# Fitting a nanobody to a STAS domain

A phenylalanine sat on a helix of the target, a STAS domain-containing protein from Pseudomonadota, with the hydrophobic side chains of a nanobody gathered around its ring. From that starting model, a script tried mutations step by step, each time on the current lead, the best design so far. Every structure and every verdict on binding came from prediction, not measurement.

Target sequence: MVYGFLNAFWRHSRQFRTPPGVRSSMATPPIQSVALPRIVDLDALDALREALLDALHAGPVEISAAAVERMSTNGLFMLLSAAETARRAGSELSIVKTSDAVRAAIARLGLAEAFAPLSRDR

Starting nanobody: EVQLVESGGGLVQPGGSLRLSCAASDYTFRSYVMGWYRQAPGKGREFVAAILSSGTAFYADSVKGRFTISRDNSKNTVYLQMNSLRAEDTAVYYCAALDPSGYGPDYWGQGTQVTVSS

In silico complex, binder last:
Amino acid sequence: MVYGFLNAFWRHSRQFRTPPGVRSSMATPPIQSVALPRIVDLDALDALREALLDALHAGPVEISAAAVERMSTNGLFMLLSAAETARRAGSELSIVKTSDAVRAAIARLGLAEAFAPLSRDR
Amino acid sequence: EVQLVESGGGLVQPGGSLRLSCAASDYTFRSYVMGWYRQAPGKGREFVAAILSSGTAFYADSVKGRFTISRDNSKNTVYLQMNSLRAEDTAVYYCAALDPSGYGPDYWGQGTQVTVSS
């Protein structure tokens, strides 16, 4: 069962807001880093979904895909879904590093334009 | 085996609308990511839109705001509503089914021609 980004019934409307206890109007939430595993297949998706949801709840998200050796179709669309969740919550999600495997998977599915706004390849 | 049959293509003037349909042969369609791709003469096949089993949709920037993908699982059919058509939308449109655990589109329809000309 996929929970969260890909099959979210209305649960995506949960607030991805500044954590309780933030007192300064000038404070920004800390950037959350998420590293993708080497194999992003169906077996990895539950753990990854949970990590992304936790990160999105805590602040803007930067994803490193540098370690990825295989990226499944569902994995790519989970990233796009997480980016849309961030946008609706008024936050940001970016991919700060990629791998040849991720770039090839994006190209194979024709998703270069969909991923371009997320890419911060530095 | 999943078979995909597109319909609804045709000739239309700029600014016009068309609705493409893609009927799938069995209920495994419901678990697949369904997509539309297009190929203009002399160009590679390019992504247009996809819809997940959850109903979440994604679009190429060139069609965002003009095209709407939807699915009706009771009919095993995916649709592409194309509004405000432009000459650059002229292409053969292919329905695709993508296994979520796979690494690329797994099944393709035969395509339906869309021609936008004045």

Residues are numbered sequentially along each chain, not by an antibody scheme. The phenylalanine was target F77, met by V33 from the nanobody's first binding loop, CDR1, and by A50, L52 and F58 from CDR2. Framework residues Y37 and F47 covered target L109 to L111, while CDR3 ran along target R70 to N74 and reached L42, R108 and L109. All mutations below were made in the nanobody.

## Step 1: S54D and T56S

Neither S54 nor T56, both in CDR2, had a steady contact with the target. With both mutated, predicted affinity rose, and this design became the current lead. D54 lay against target G4 and hydrogen-bonded to the backbone of F5, while S56 grazed L6. Nanobody P100 also gained a backbone hydrogen bond with target T73. The aspartate's bond may have helped, but the mutations were not tested separately.

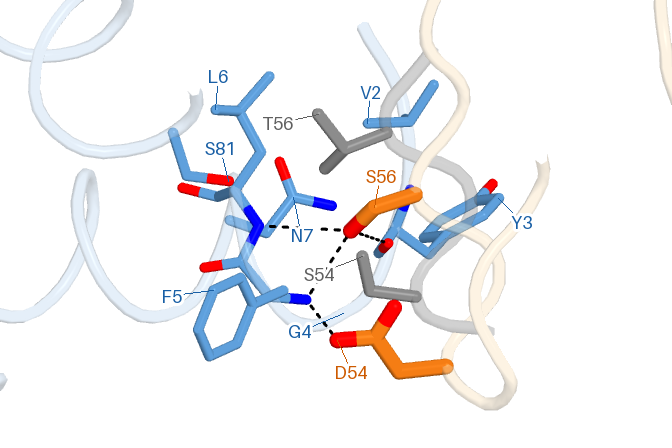
S54D and T56S near target G4, F5 and L6, with old side chains in gray, new ones in orange and target residues in blue. Dashes in these pictures mark polar contacts in a single prediction; the text goes by what most predictions agree on, which may be fewer bonds.

## Step 2: F58M

F58 in CDR2 rested on target F77 and L80. With methionine there, the design underperformed in silico. M58 reached the same residues, but the backbone bond between nanobody P100 and target T73 disappeared. A flexible chain probably fitted this hydrophobic patch less well than a flat ring.

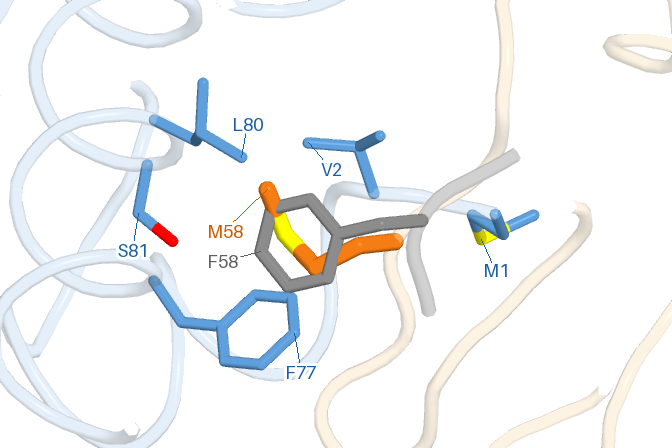
F58M beside target F77, L80 and S81.

## Step 3: A57M

A57, a CDR2 residue with no lasting target contact, became methionine. The ranking hardly moved, and the current lead stayed. The longer side chain found no partner either.

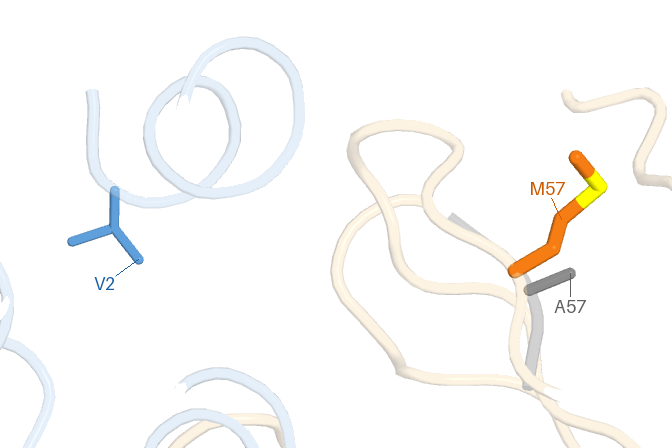
A57M with target V2.

## Step 4: G55I and F58L

This CDR2 pair replaced G55, which had no stable contact, and F58, which lay against target F77 and L80. The design ranked far worse. It could not be placed reliably on the target, so there were no new contacts to interpret. Losing the ring, restricting a flexible glycine position, or both could have been responsible.

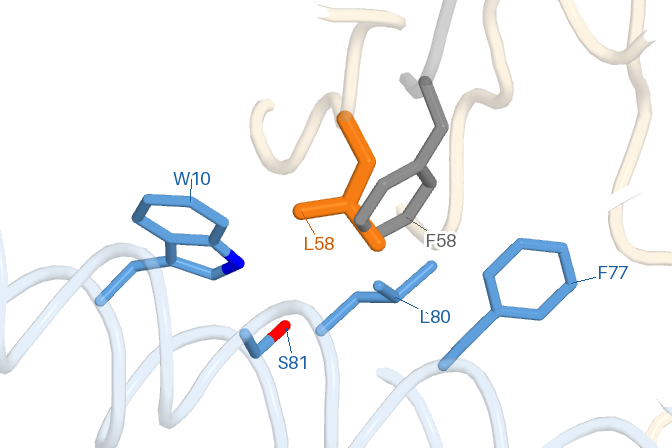
F58L with target F77, L80 and S81.

## Step 5: L52E

Glutamate replaced L52, a CDR2 residue pressed against target F77. The modelled interface deteriorated. E52 only brushed the ring, and nanobody V33 and D54 lost their packing on target T73 and G4, respectively. A carboxylate was likely a poor substitute for leucine beside a nonpolar ring, where nothing would repay the cost of shedding its water.

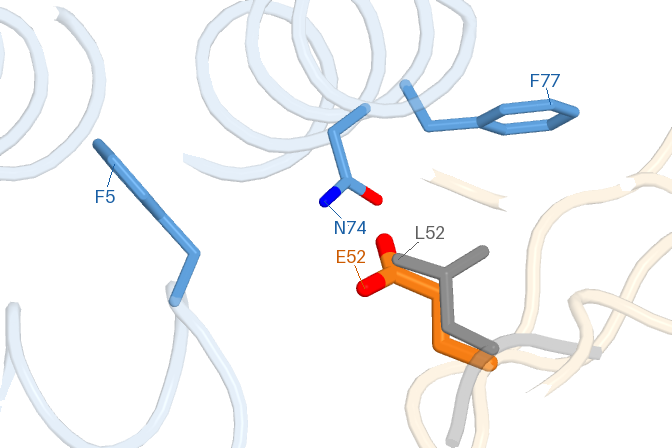
L52E near target F5, N74 and F77.

## Step 6: A57V

A57, still without a target partner, was changed to valine. Predicted affinity stayed level, and alanine was kept. Like methionine, valine made no steady contact, suggesting that this side chain lay outside the interface.

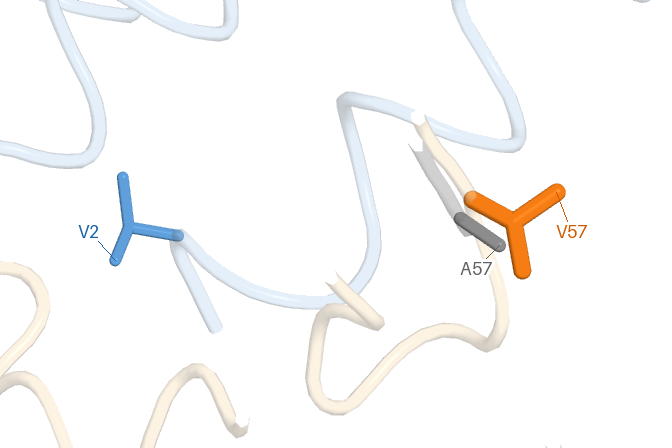
A57V with target V2.

## Step 7: S56V and F58Q

Before these mutations, S56 skimmed target L6 and F58 sat on F77 and L80. The pair was expected to reduce affinity. V56 lightly touched target S81, while Q58 retained the old ring's neighbors and hydrogen-bonded to S81. Nanobody F47 reached target F77, but nanobody K64 came near target R87, another positive charge. A polar amide on a hydrophobic patch was a plausible cost, though its effect was not isolated.

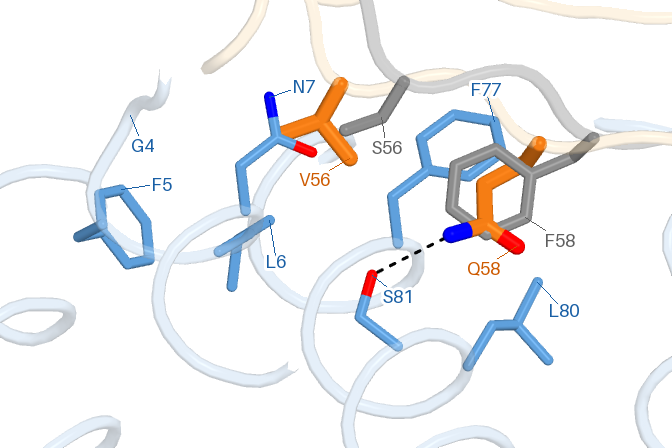
S56V and F58Q among target L6, F77, L80 and S81.

## Step 8: D54F

D54 touched target G4 and hydrogen-bonded to the backbone of F5. When it became phenylalanine, predicted affinity fell. The ring still met G4 but could not accept the hydrogen bond, which may explain the loss.

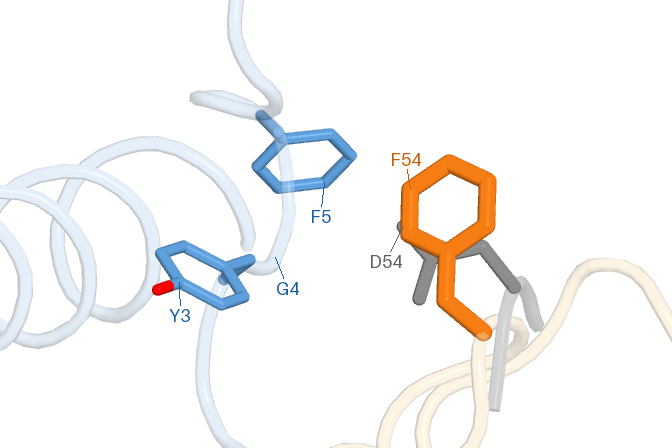
D54F beside target Y3, G4 and F5.

## Step 9: D54Y

Tyrosine next replaced the same aspartate, with its contacts to target G4 and F5. This design ranked worse than the current lead. Y54 held no steady contact despite its hydroxyl group. A small polar side chain seemed to suit this stretch of target backbone better than either aromatic ring.

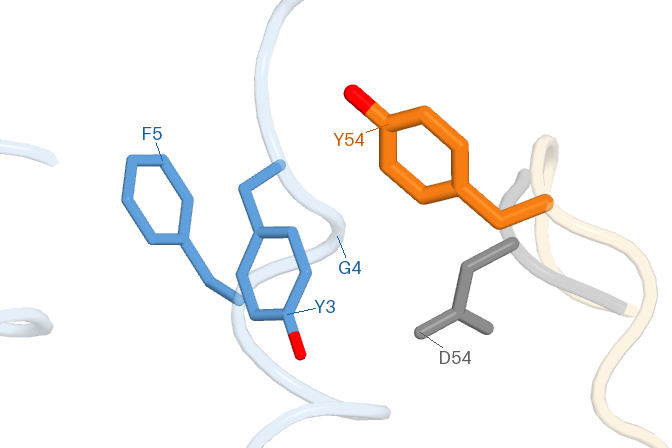
D54Y beside target Y3, G4 and F5.

## Step 10: S56L

S56, in faint contact with target L6, became leucine. The design performed about the same in silico and was not carried forward. L56 settled against target S81. The backbones of nanobody P100 and G104 gained hydrogen bonds to target N74 and T73, respectively, while T73 lost its backbone bond with P100 and its packing with V33. The gains and losses may have cancelled.

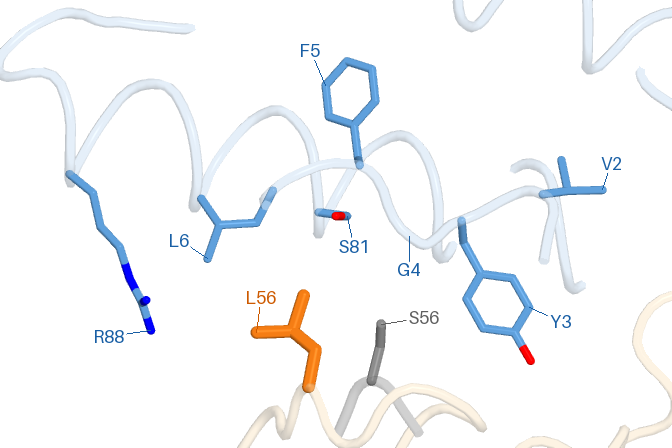
S56L near target L6 and S81.

## Step 11: F58Y

This mutation added a hydroxyl to the ring that lay on target F77 and L80. Predicted affinity fell. Y58 kept both partners, while nanobody D54 lost its packing on target G4. The patch may disfavor added polarity, but the local contacts offered no clear explanation.

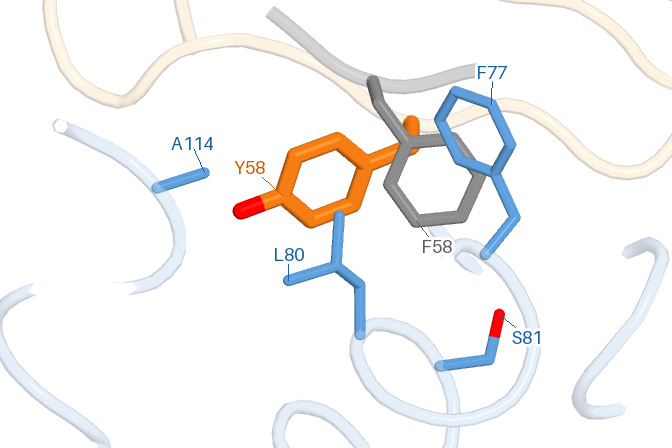
F58Y with target F77, L80, S81 and A114.

## Step 12: Y103E

Y103 in CDR3 lay along target R70, M71 and S72, hydrogen-bonding to R70 and, through its backbone, to R108. The glutamate variant outperformed it in silico by a wide margin and became the current lead. E103 kept the backbone bond and formed salt bridges with R70 and R108, and the backbone of nanobody S101 gained a hydrogen bond to R70. Pairing a negative charge with these arginines was apparently worth much more than the ring's packing.

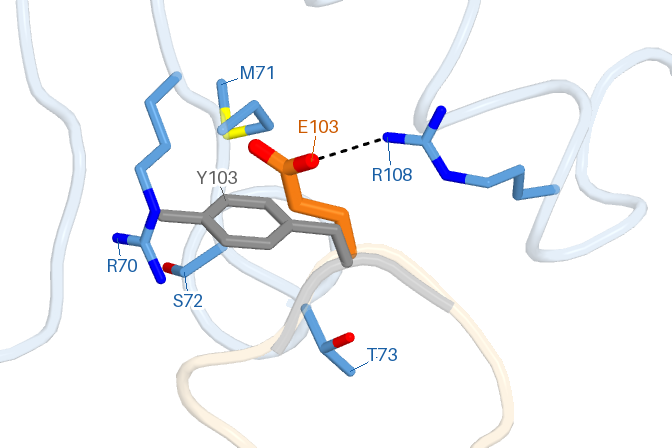
Y103E with target R70, M71, S72 and R108.

## Step 13: V33L

V33 in CDR1, which now leaned on target T73, was enlarged to leucine. The modelled interface deteriorated sharply. L33 contacted target F77 instead of T73. So large a penalty for one extra carbon suggested a tight space that suited valine's compact shape.

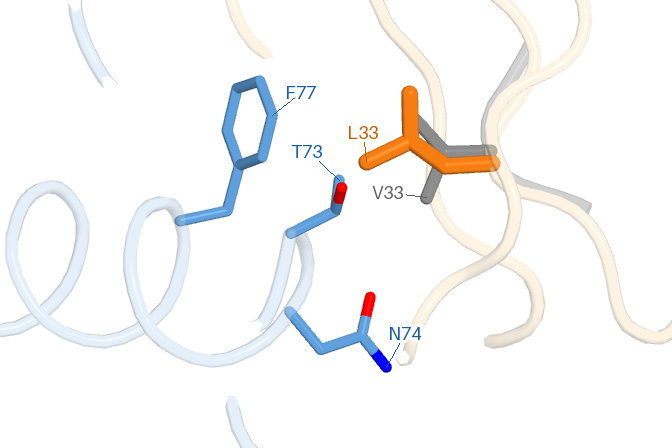
V33L near target T73, N74 and F77.

## Step 14: D54L and D99S

In the current lead, D54 only grazed target Y3, G4 and L6, and D99 in CDR3 just reached T73. Replacing both aspartates gave a design that ranked worse. L54 packed against target N7 and the S99 backbone hydrogen-bonded to T73, but nanobody P100 lost its own backbone bond with T73. That loss or the removal of negative charge could have mattered, and neither mutation could be blamed alone.

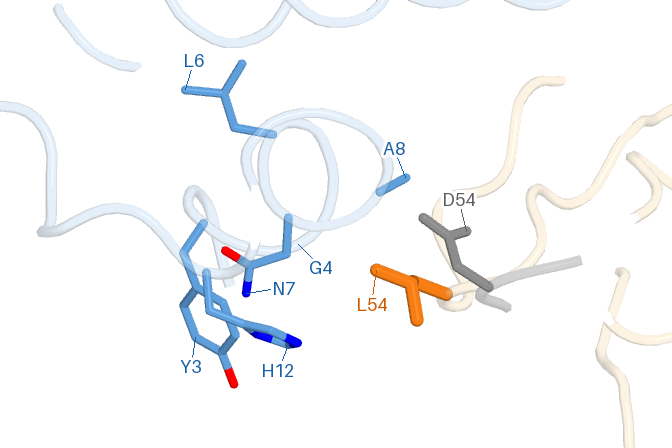
D54L among target Y3, G4, L6 and N7.

## Step 15: S101D

S101 in CDR3 touched target L42 and hydrogen-bonded through its backbone to R70. Aspartate here was expected to enhance affinity, and it joined the current lead. D101 preserved those contacts, adding a hydrogen bond to the L42 backbone and a salt bridge with R70. Its short carboxylate seemed well placed to serve both a backbone amide and the nearby positive charge.

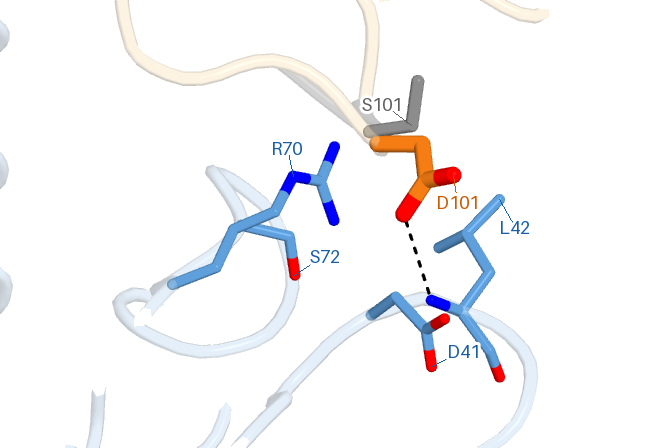
S101D beside target D41, L42, R70 and S72.

## Step 16: P100L

P100 in CDR3 nestled against target L42 and N74 and shared backbone hydrogen bonds with T73 and N74. With leucine in its place, predicted affinity fell steeply. The nanobody shifted: L100 held on to N74 and reached target V2 but lost L42 and T73, and the salt bridge from D101 to target R70 broke. Nanobody V33 and D54 gained contacts, while D61 approached the like-charged target E113. Proline's compact, rigid ring had probably kept CDR3 aligned with the target backbone.

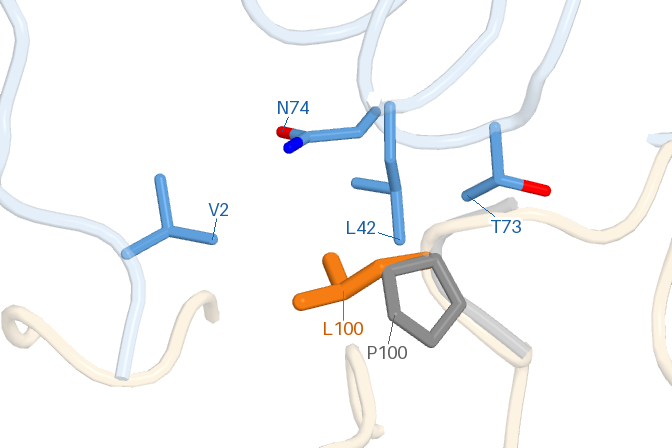
P100L with target V2, L42, T73 and N74.

## Step 17: P105V

Another CDR3 proline, P105, lightly touched target R108 and L109. Swapping it for valine left the ranking essentially unchanged, so proline stayed. V105 brushed L109, and nanobody E103 gained packing on target R70. This peripheral position did not appear to need proline's rigidity.

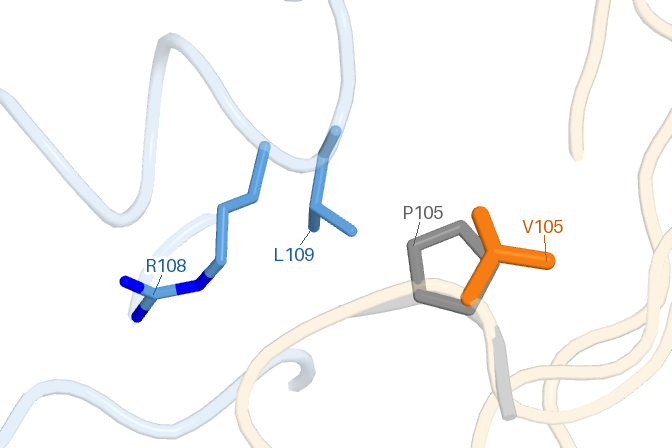
P105V beside target R108 and L109.

## Step 18: F58M

Methionine was tried again at F58, whose ring now contacted target L6 as well as F77 and L80. The variant underperformed in silico. M58 kept F77 and L80 but traded L6 for S81, and nanobody F47 lost contact with target G110. The preference for a flat, nonpolar ring seemed to persist after the changes in CDR3.

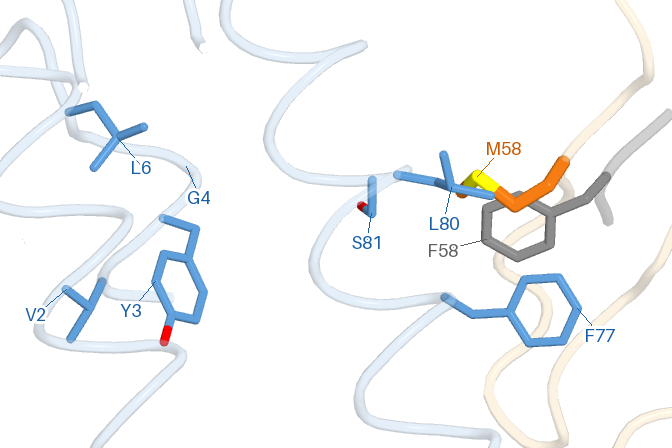
F58M among target L6, F77, L80 and S81.

## Step 19: S56Y

By now S56 rested on target L6 and hydrogen-bonded to the backbone of N7. Tyrosine made little difference to predicted affinity and was not adopted. Y56 lay against target N7 and S81, and that packing may have offset the lost hydrogen bond.

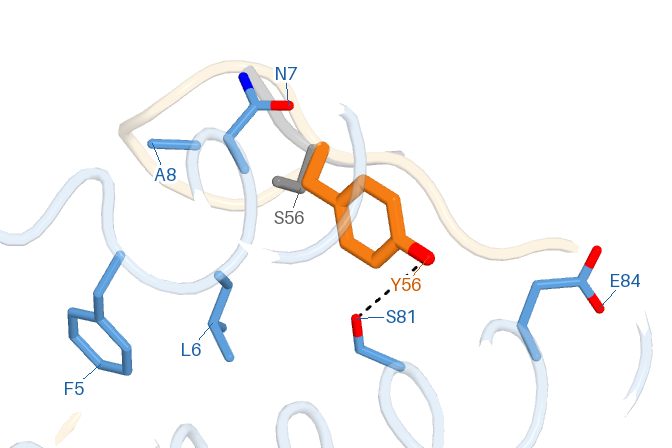
S56Y near target L6, N7 and S81.

## The final design

The best design was the one from step 15, carrying S54D, T56S, S101D and Y103E. It ranked far better than the starting nanobody, and its interface was predicted with confidence.

Final sequence: EVQLVESGGGLVQPGGSLRLSCAASDYTFRSYVMGWYRQAPGKGREFVAAILSDGSAFYADSVKGRFTISRDNSKNTVYLQMNSLRAEDTAVYYCAALDPDGEGPDYWGQGTQVTVSS

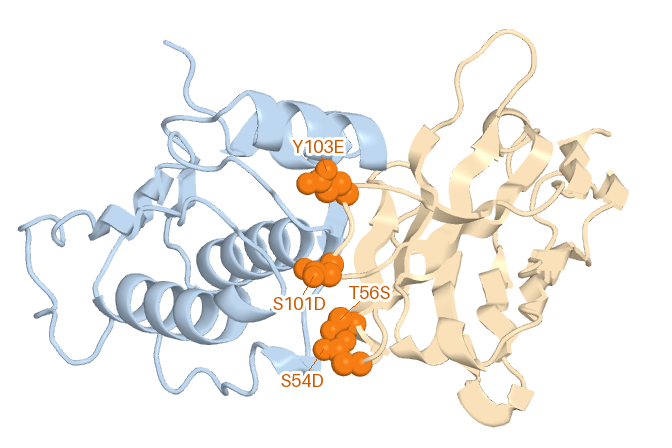
The final complex, with the target in pale blue, the nanobody in pale orange and the side chains that differ from the start as orange spheres.

## What this target wants from a binder

The predictions favored negative charge facing target R70 and R108. Glutamate at nanobody position 103 bridged both and brought the largest gain, and aspartate at 101 added to it. Beside them, the models favored proline at 100, which together with G102 paired with the target backbone around T73 and N74.

Around target F77, the predictions favored nonpolar side chains of the right shape: leucine at nanobody position 52, phenylalanine at 58 and, against nearby T73, a compact valine at 33. Nanobody A50 also met F77, while Y37, F47 and L98 covered target L109 to L111, though none of these was varied.

At the edge, aspartate at 54 was preferred to aromatic rings, although it had no steady contact in the final model. Positions 56, 57 and 105 tolerated the single mutations tried without benefiting. The predictions argued against an acid at 52, extra bulk at 33 or 54, and giving up P100 or F58, even for as close a relative of phenylalanine as tyrosine.